Biochemist: A phenylalanine on a target strand lies right under the binder, which reaches it with both a strand and a helix. The target is a Protein NO VEIN C-terminal domain-containing protein from Pseudomonadota, and the binder is an 88-residue minibinder.

Target sequence: MSRGAGHDFLVQTPSVDWMFEVKSTLEDGCEFELTSNELRVASSASRTGRRRYRILYVPHVFSPENWCVFELPNPMDKETQAQFSVVGRGSLRLRFERR

Starting binder: MRRRLDERLRRFERIRRAFEAAYRRRPRRFEVIRRRGGRAEPIVLIHPRLSDRQLLELARNPEALLKYYASMYAAERALARRFGLRIV

This is the structural model for those sequences.
């Protein structure tokens, strides 16, 4: 059975492989959804291990002059998951707080 | 009302073409050597793009296709900055 990659970019360095998932919104927002495949990939990564997972969040995606890309920590990591709250029902929908 | 929305979509369509052209020209995988404290560190960026079938399905909704390209372009710029890469 074939599964999707669960990330949009892979950045390989000598010591760490970074997996990045991209989430975007048309407006100014702080919410996004993770698919079951993305949850699986995020859960398999570690904060200090060789495979790491991050989210790049792009609000106002249709306004390139206003792009401010946020790098979010792994929501499935025990040490960073408290920075997110679960909202909505069905697929996992998360909210983060902007600084 | 409708004219302002249509004008925005036309402007974004021109931007979308530029993003798409850049997206197609860039290799899916590229390697640069980043020097840090006199030490060379090879960095490989890989973009496992959507399949042709997935892109065709996405293209049935032009706004979704625009969102995809814009999202990938913005992310790629952020990653280049994050890792000290030069994306030409």
């Amino acid at each position: 059975m074939s599964r999707g990659a669960g990330h949009d970019f892979l950045v390989q360095t000598p010591s760490v492989d970074w997996m990045f998932e991209v989430k975007s919104t048309l407006e100014d927002g702080c919410e996004f959804e993770l698919t079951s495949n993305e949850l699986r990939v995020a859960s398999s990564a570690s904060r200090t291990g060789r495979r790491r997972y991050r989210i790049l969040y792009v609000p106002h995606v249709f306004s390139p002059e206003n792009w401010c890309v946020f790098e979010l920590p792994n929501p499935m990591d025990k040490e960073t998951q408290a920075q997110f709250s679960v909202v909505g029902r069905g697929s996992l929908r998360l909210r983060f707080e902007r600084r | 009302m409708r004219r302002r929305l249509d004008e925005r979509l036309r402007r974004f369509e021109r931007i979308r073409r530029a993003f798409e052209a850049a997206y197609r020209r860039r290799p899916r995988r590229f390697e640069v050597i980043r020097r840090r404290g006199g030490r060379a560190e090879p960095i490989v960026l890989i973009h496992p793009r959507l399949s042709d079938r997935q892109l065709l399905e996405l293209a049935r909704n032009p706004e979704a296709l625009l969102k995809y390209y814009a999202s990938m372009y913005a992310a790629e710029r952020a990653l280049a900055r994050r890792f000290g890469l030069r994306i030409v």

How do they fit together?

Structural biologist: That phenylalanine is target F9. The binder's second strand pairs with the target strand carrying it, while the third helix covers F9, F20, V22 and L56 and extends to the loop residues F62 and W67. Every structure and binding outcome here is computed, with nothing measured. Each mutant is compared with the reference, the best design so far.

Biochemist: Take S71Q in that helix. The serine hydrogen-bonds to target S24. What does glutamine do?

Structural biologist: The mutant is level with the reference by the score. Glutamine keeps the bond and also lies against target V22 and S24, so either polar side chain seems to serve. The substitution is not kept.

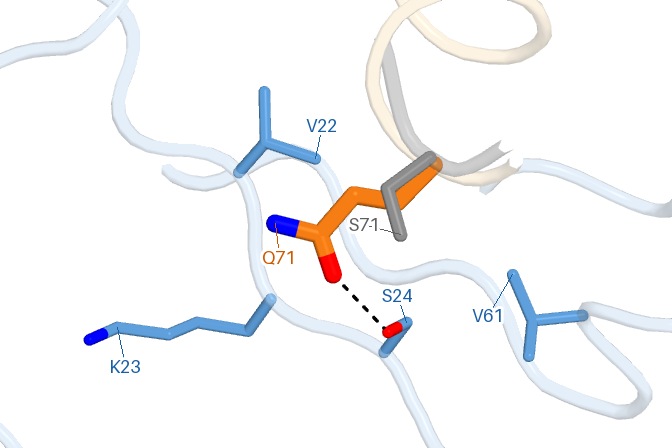
S71Q beside target V22, K23, S24 and V61, with the old side chain gray, the new one orange and target residues blue. Each close-up shows one of several predicted models, with close polar atoms joined by dashes; some don't hold up in repeat predictions, and the text doesn't count them.

Biochemist: In the same helix, R77 only grazes target W67. What about R77Q?

Structural biologist: It is an equivalent predicted binder, so arginine stays. Glutamine finds no lasting contact with the target, which suggests that the original touch contributes little.

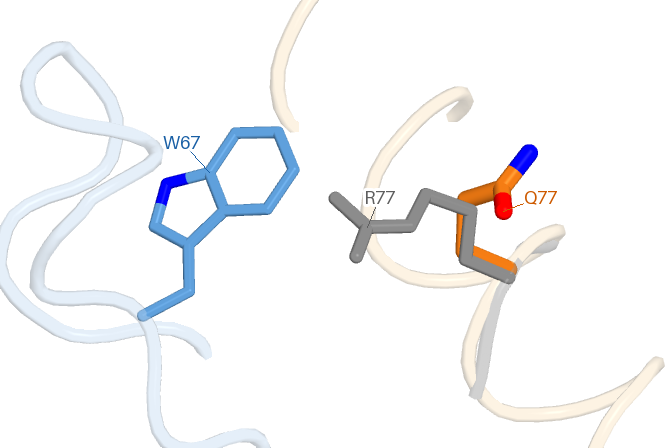
R77Q near target W67.

Biochemist: L45, on the binder's pairing strand, rests on target F9 and V11. How does L45K fare?

Structural biologist: It is a poorer predicted binder and is dropped. The pairing slips by one residue: backbone bonds to target L10 and Q12 now come from binder K45 and I43 instead of I46 and V44. The shift probably spares the charged lysine a greasy site that suits leucine.

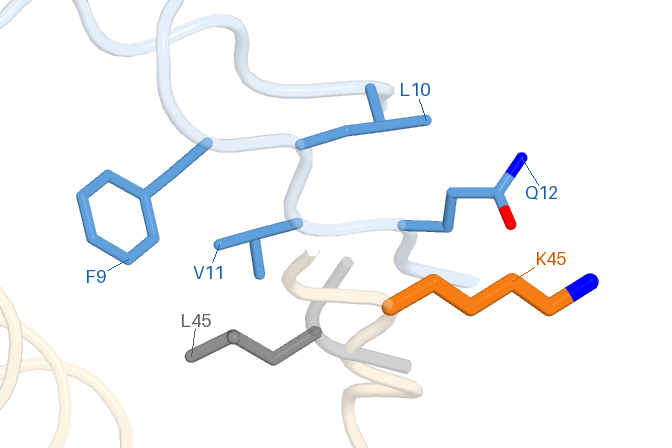
L45K with target F9, L10, V11 and Q12.

Biochemist: Back on the helix, L79 nestles among target F9, F20 and L56. And L79F?

Structural biologist: By the score it is inferior, and leucine remains. Phenylalanine meets the same residues, and binder R77 now leans on target W67. The contacts don't explain the decline, though a rigid ring may fit this spot less comfortably.

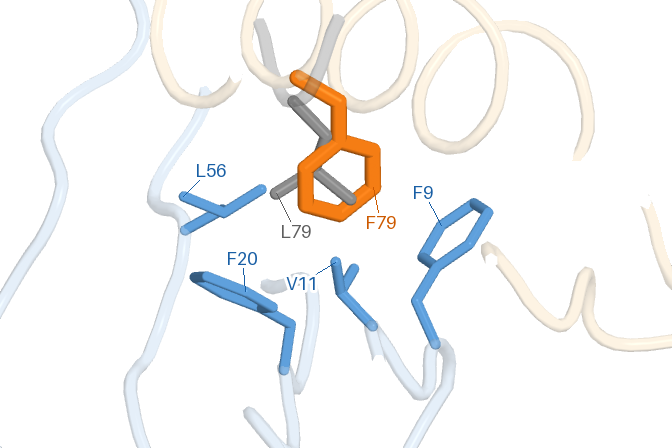
L79F among target F9, V11, F20 and L56.

Biochemist: M72 lies across target D8, F9 and V22. What happens with M72R?

Structural biologist: Predicted binding is essentially unchanged, as is the reference. Arginine forms a salt bridge with D8 while still covering F9 and V22, but binder S71 loses its hydrogen bond to target S24. Gain and loss may cancel.

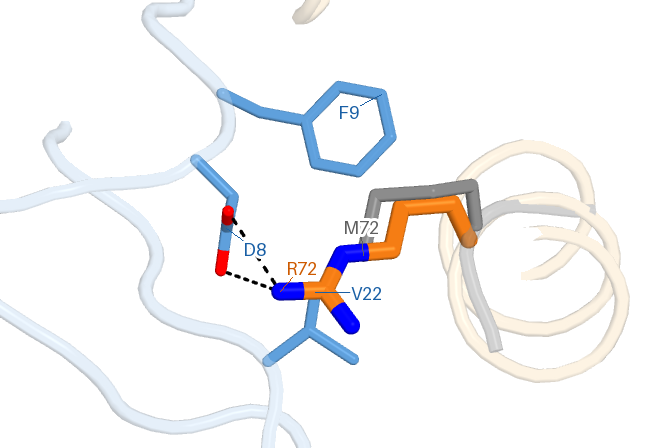
M72R with target D8, F9 and V22.

Biochemist: V44 pairs with target Q12 through its backbone. How about V44R?

Structural biologist: The score puts it on a par with the reference, which stands. The backbone bond survives, and arginine adds another hydrogen bond to Q12, while binder P48 loses touch with target D8. The main chain apparently does the important work here.

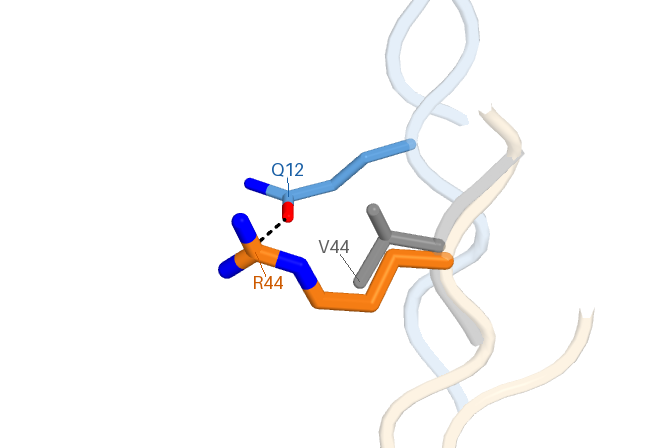
V44R beside target Q12.

Biochemist: A70, within the third helix, just brushes target V61 and W67. What does A70P give?

Structural biologist: A far poorer predicted binder, so it is discarded. The complex has no reliable modelled arrangement. Proline lacks the amide hydrogen needed for helical hydrogen bonding, and it likely distorts a helix that supplies much of the interface.

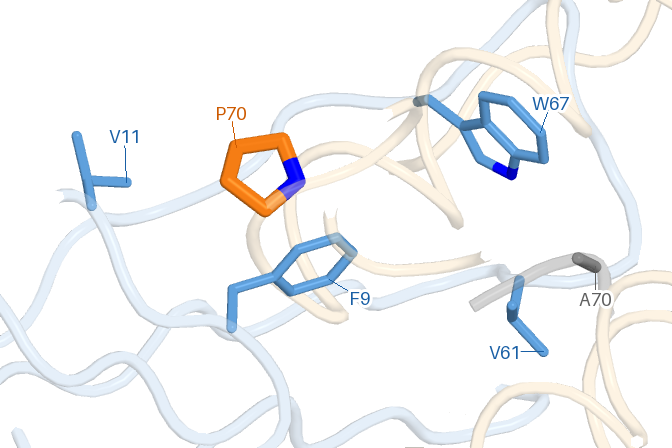
A70P laid onto the earlier design's pose, with target F9, V11, V61 and W67.

Biochemist: Y73 sits against target W67. What comes of Y73W?

Structural biologist: The two tie by the score, and tyrosine stays. Tryptophan still meets W67, while binder A70 and R77 settle against target V61 and W67, respectively. Either aromatic ring seems sufficient.

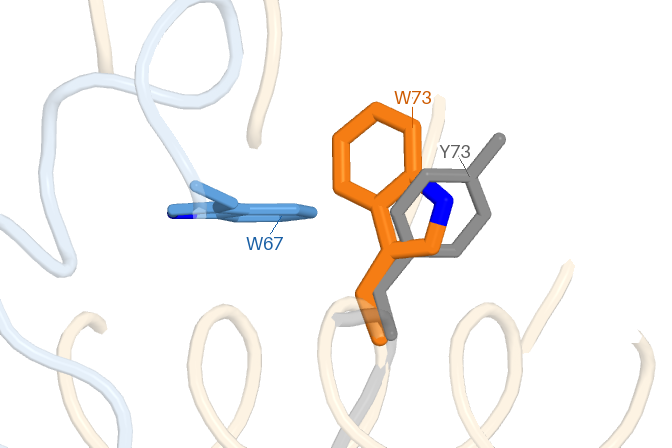
Y73W against target W67.

Biochemist: Now V44A with L79R, changing the strand residue paired with target Q12 and the leucine among target F9, F20 and L56. The result?

Structural biologist: This mutant is far inferior by the score and is set aside, with no dependable placement on the target. I suspect L79R, since it would bury a charge among hydrophobic residues and position 44 tolerates arginine. Still, neither substitution appears alone.

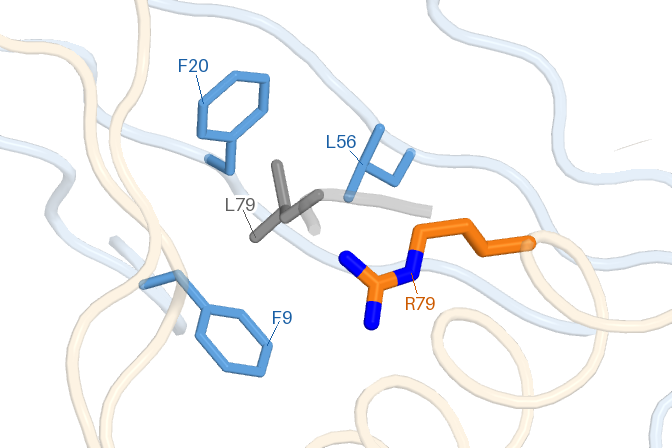
L79R laid onto the earlier design's pose, with target F9, F20 and L56.

Biochemist: F12, in the binder's first helix, contacts target F62, and F83, in the third, contacts target V11, W18 and F20. What of F12G with F83Y?

Structural biologist: It is a comparable predicted binder, and neither is adopted. Glycine hardly reaches F62, and tyrosine retains only V11. Those lost aromatic contacts look dispensable, although the substitutions could be offsetting each other.

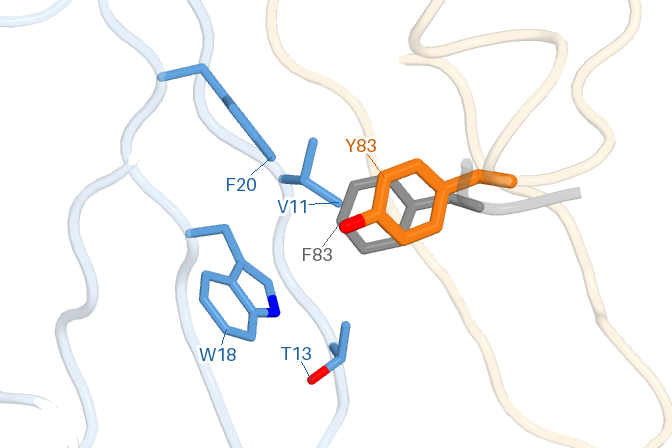
F83Y with target V11, T13, W18 and F20.

Biochemist: P48, in the loop just after the pairing strand, touches target D8. How does P48V compare?

Structural biologist: It is superior by the score and becomes the reference. Valine still rests on D8 and adds a backbone hydrogen bond to it. Unlike proline, it has an amide hydrogen to donate, so it probably extends the strand pairing. Binder R82 also no longer sits close to the like-charged target R54.

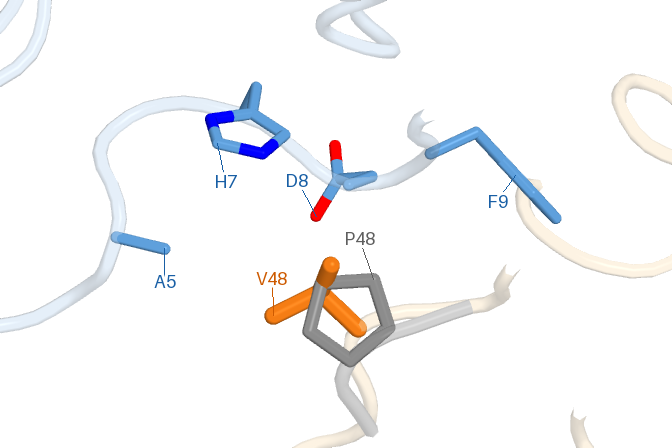
P48V with target A5, H7, D8 and F9.

Biochemist: Toward the strand's other end, P42 lies against target P14. What does P42I do?

Structural biologist: Predicted binding is much the same, so P42 stays. Isoleucine only skims target Q12, T13 and P14, with no new backbone bond. Replacing a proline presumably helps only where the freed amide has a partner.

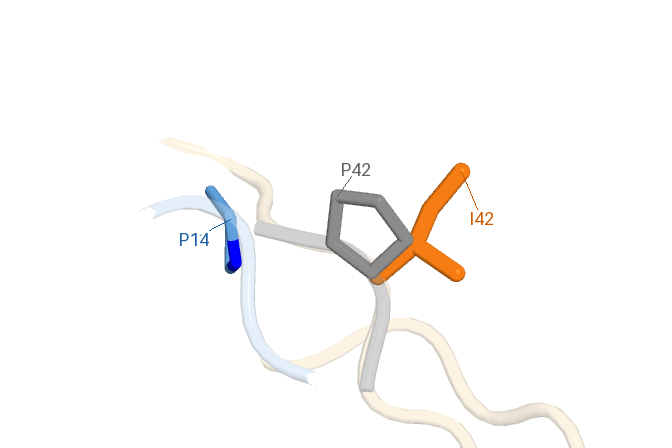
P42I near target P14.

Biochemist: On the third helix, A78 touches target V69. And A78F?

Structural biologist: By the score it matches the reference and is not retained. The ring reaches target L56 and E71 as well as V69, while binder E41 loses contact with target P14. There appears to be room here, but filling it brings no net gain.

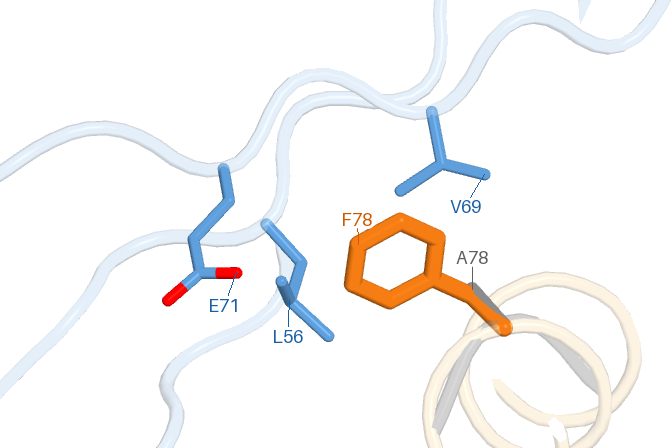
A78F with target L56, V69 and E71.

Biochemist: What about L45K with V48 now in place? The leucine still rests on target F9 and V11.

Structural biologist: This mutant is a far poorer predicted binder, and L45 stays. Lysine barely reaches target L10, V11 and Q12, and binder V44 and I46 lose their backbone bonds with no shifted pairing to replace them. Both lysine mutants suggest that a hydrophobic side chain here holds the strand in register.

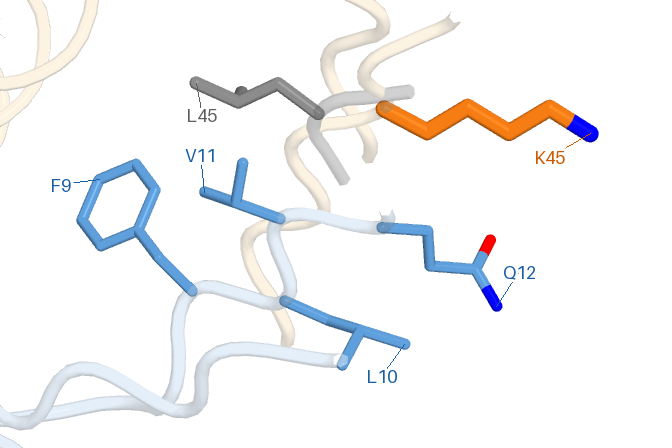
L45K alongside target F9, L10, V11 and Q12.

Biochemist: F83 is against target V11, W18 and F20. How does F83L do?

Structural biologist: It is a better predicted binder and takes over as the reference. Leucine touches only V11. Binder L45 also leaves V11, and R82 stops resting on target E71 but keeps their salt bridge. The contacts don't account for the gain; perhaps a smaller, nonaromatic side chain lets the helix sit more easily.

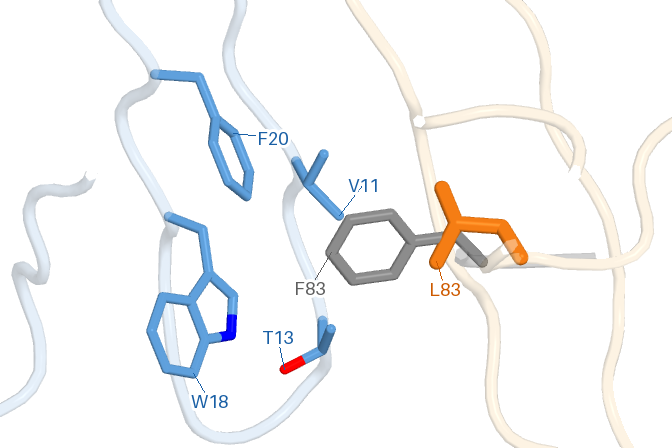
F83L with target V11, T13, W18 and F20.

Biochemist: Then R82I with L83F, where the arginine has that bridge to target E71 and the leucine touches target V11?

Structural biologist: The pair is inferior by the score, so neither is kept. Isoleucine scarcely meets target L56 and E71, and the bridge is gone. Phenylalanine regains target W18 and F20, but it reverses the previous improvement, so we cannot tell how much the bridge matters.

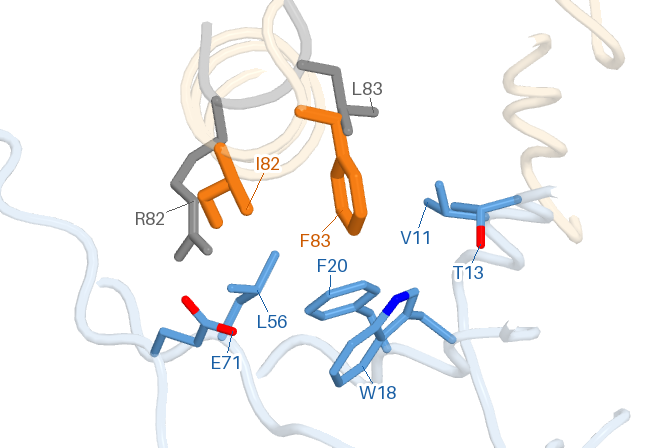
R82I and L83F with target V11, T13, W18, F20, L56 and E71.

Biochemist: On the strand, E41 touches target P14 and V44 pairs with target Q12. What about E41F with V44L?

Structural biologist: The score shows no real difference, and the reference holds. Phenylalanine rests on P14 as binder P42 loses that contact, and leucine preserves the backbone bond. Again, the side chain at 44 seems to matter little.

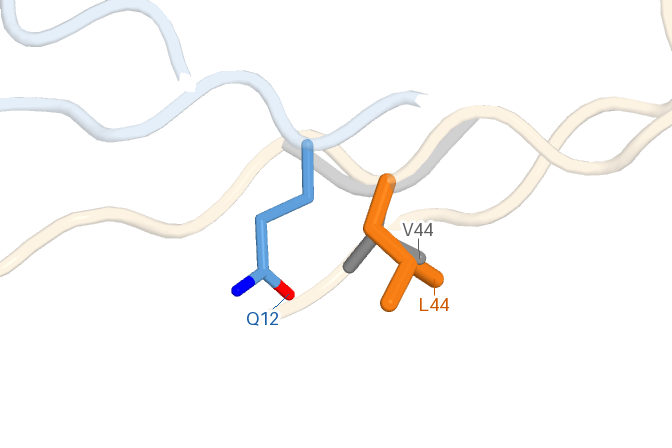
V44L beside target Q12.

Biochemist: A75, on the third helix, faces target F9 and V22. What is the outcome for A75I?

Structural biologist: It is far inferior by the score and is rejected. No convincing bound arrangement emerges. Alanine likely fits where the helix comes very close to the target, and a bulky, branched side chain would push them apart.

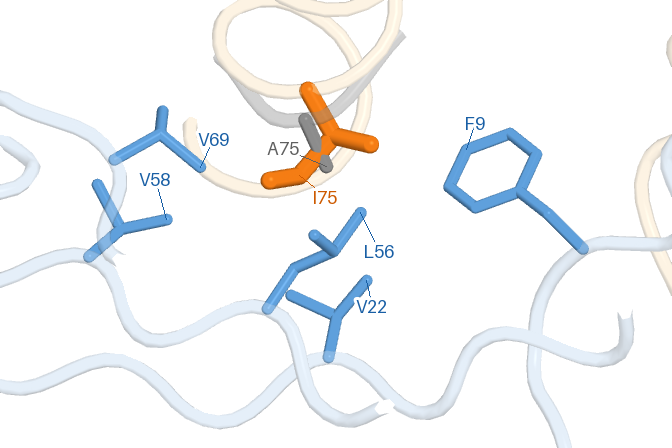
A75I laid out with target F9, V22, L56, V58 and V69.

Biochemist: In the current reference, A70 touches target F62 and E76 touches target F9. How does A70M with E76Y fare?

Structural biologist: The mutant is a better predicted binder, and both substitutions carry forward. Methionine reaches target V61, F62, P64 and W67, while tyrosine lies against F9. A flexible, helix-friendly side chain may fill that hydrophobic patch, and a ring may suit F9 better than a carboxylate. Because they arrive together, neither can take the credit alone.

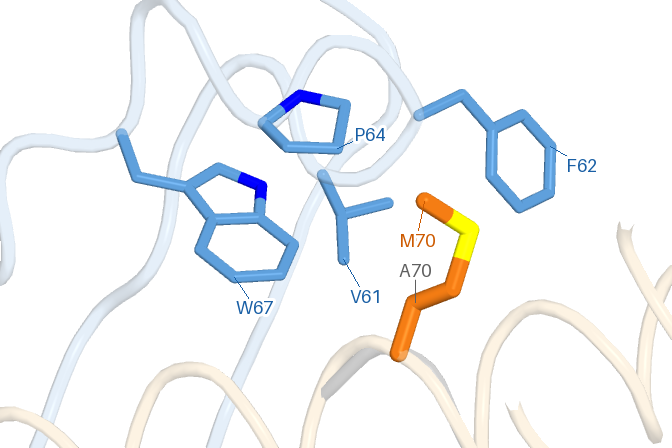
A70M among target V61, F62, P64 and W67.

Biochemist: Which design is best overall?

Structural biologist: That one, carrying P48V, F83L, A70M and E76Y. It is a far better predicted binder than the start, with a confidently modelled interface.

Final binder: MRRRLDERLRRFERIRRAFEAAYRRRPRRFEVIRRRGGRAEPIVLIHVRLSDRQLLELARNPEALLKYYMSMYAAYRALARRLGLRIV

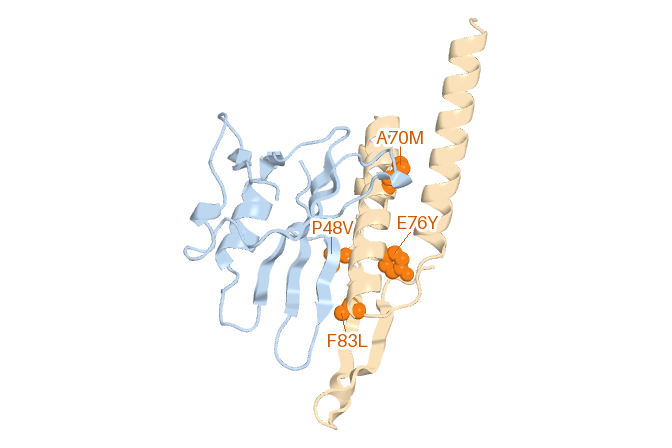
The final complex, with the target pale blue, the binder pale orange and side chains that differ from the start as orange spheres.

Biochemist: So what does this target want from a binder?

Structural biologist: The predictions favor a strand paired in register, with binder positions 44, 46 and 48 making backbone bonds to target Q12, L10 and D8. Position 48 does better with valine than proline, and 45 wants a hydrophobic residue against target F9.

On the helix, they favor a small residue at 75 over target F9 and V22, leucine at 79 among target F9, F20 and L56, and leucine at 83 against target V11. Methionine at 70 and tyrosine at 76 are favored as a pair. Binder R82 bridges to target E71, though its separate value is unresolved, and positions 42, 44, 71, 72, 73, 77 and 78 tolerate the alternatives tried.

They argue against proline at 70, bulk at 75, phenylalanine at 79 or 83, and charge at 45 and probably 79. Extra contacts alone are no guarantee of better predicted binding; an intact strand pairing and a closely seated helix appear to matter more.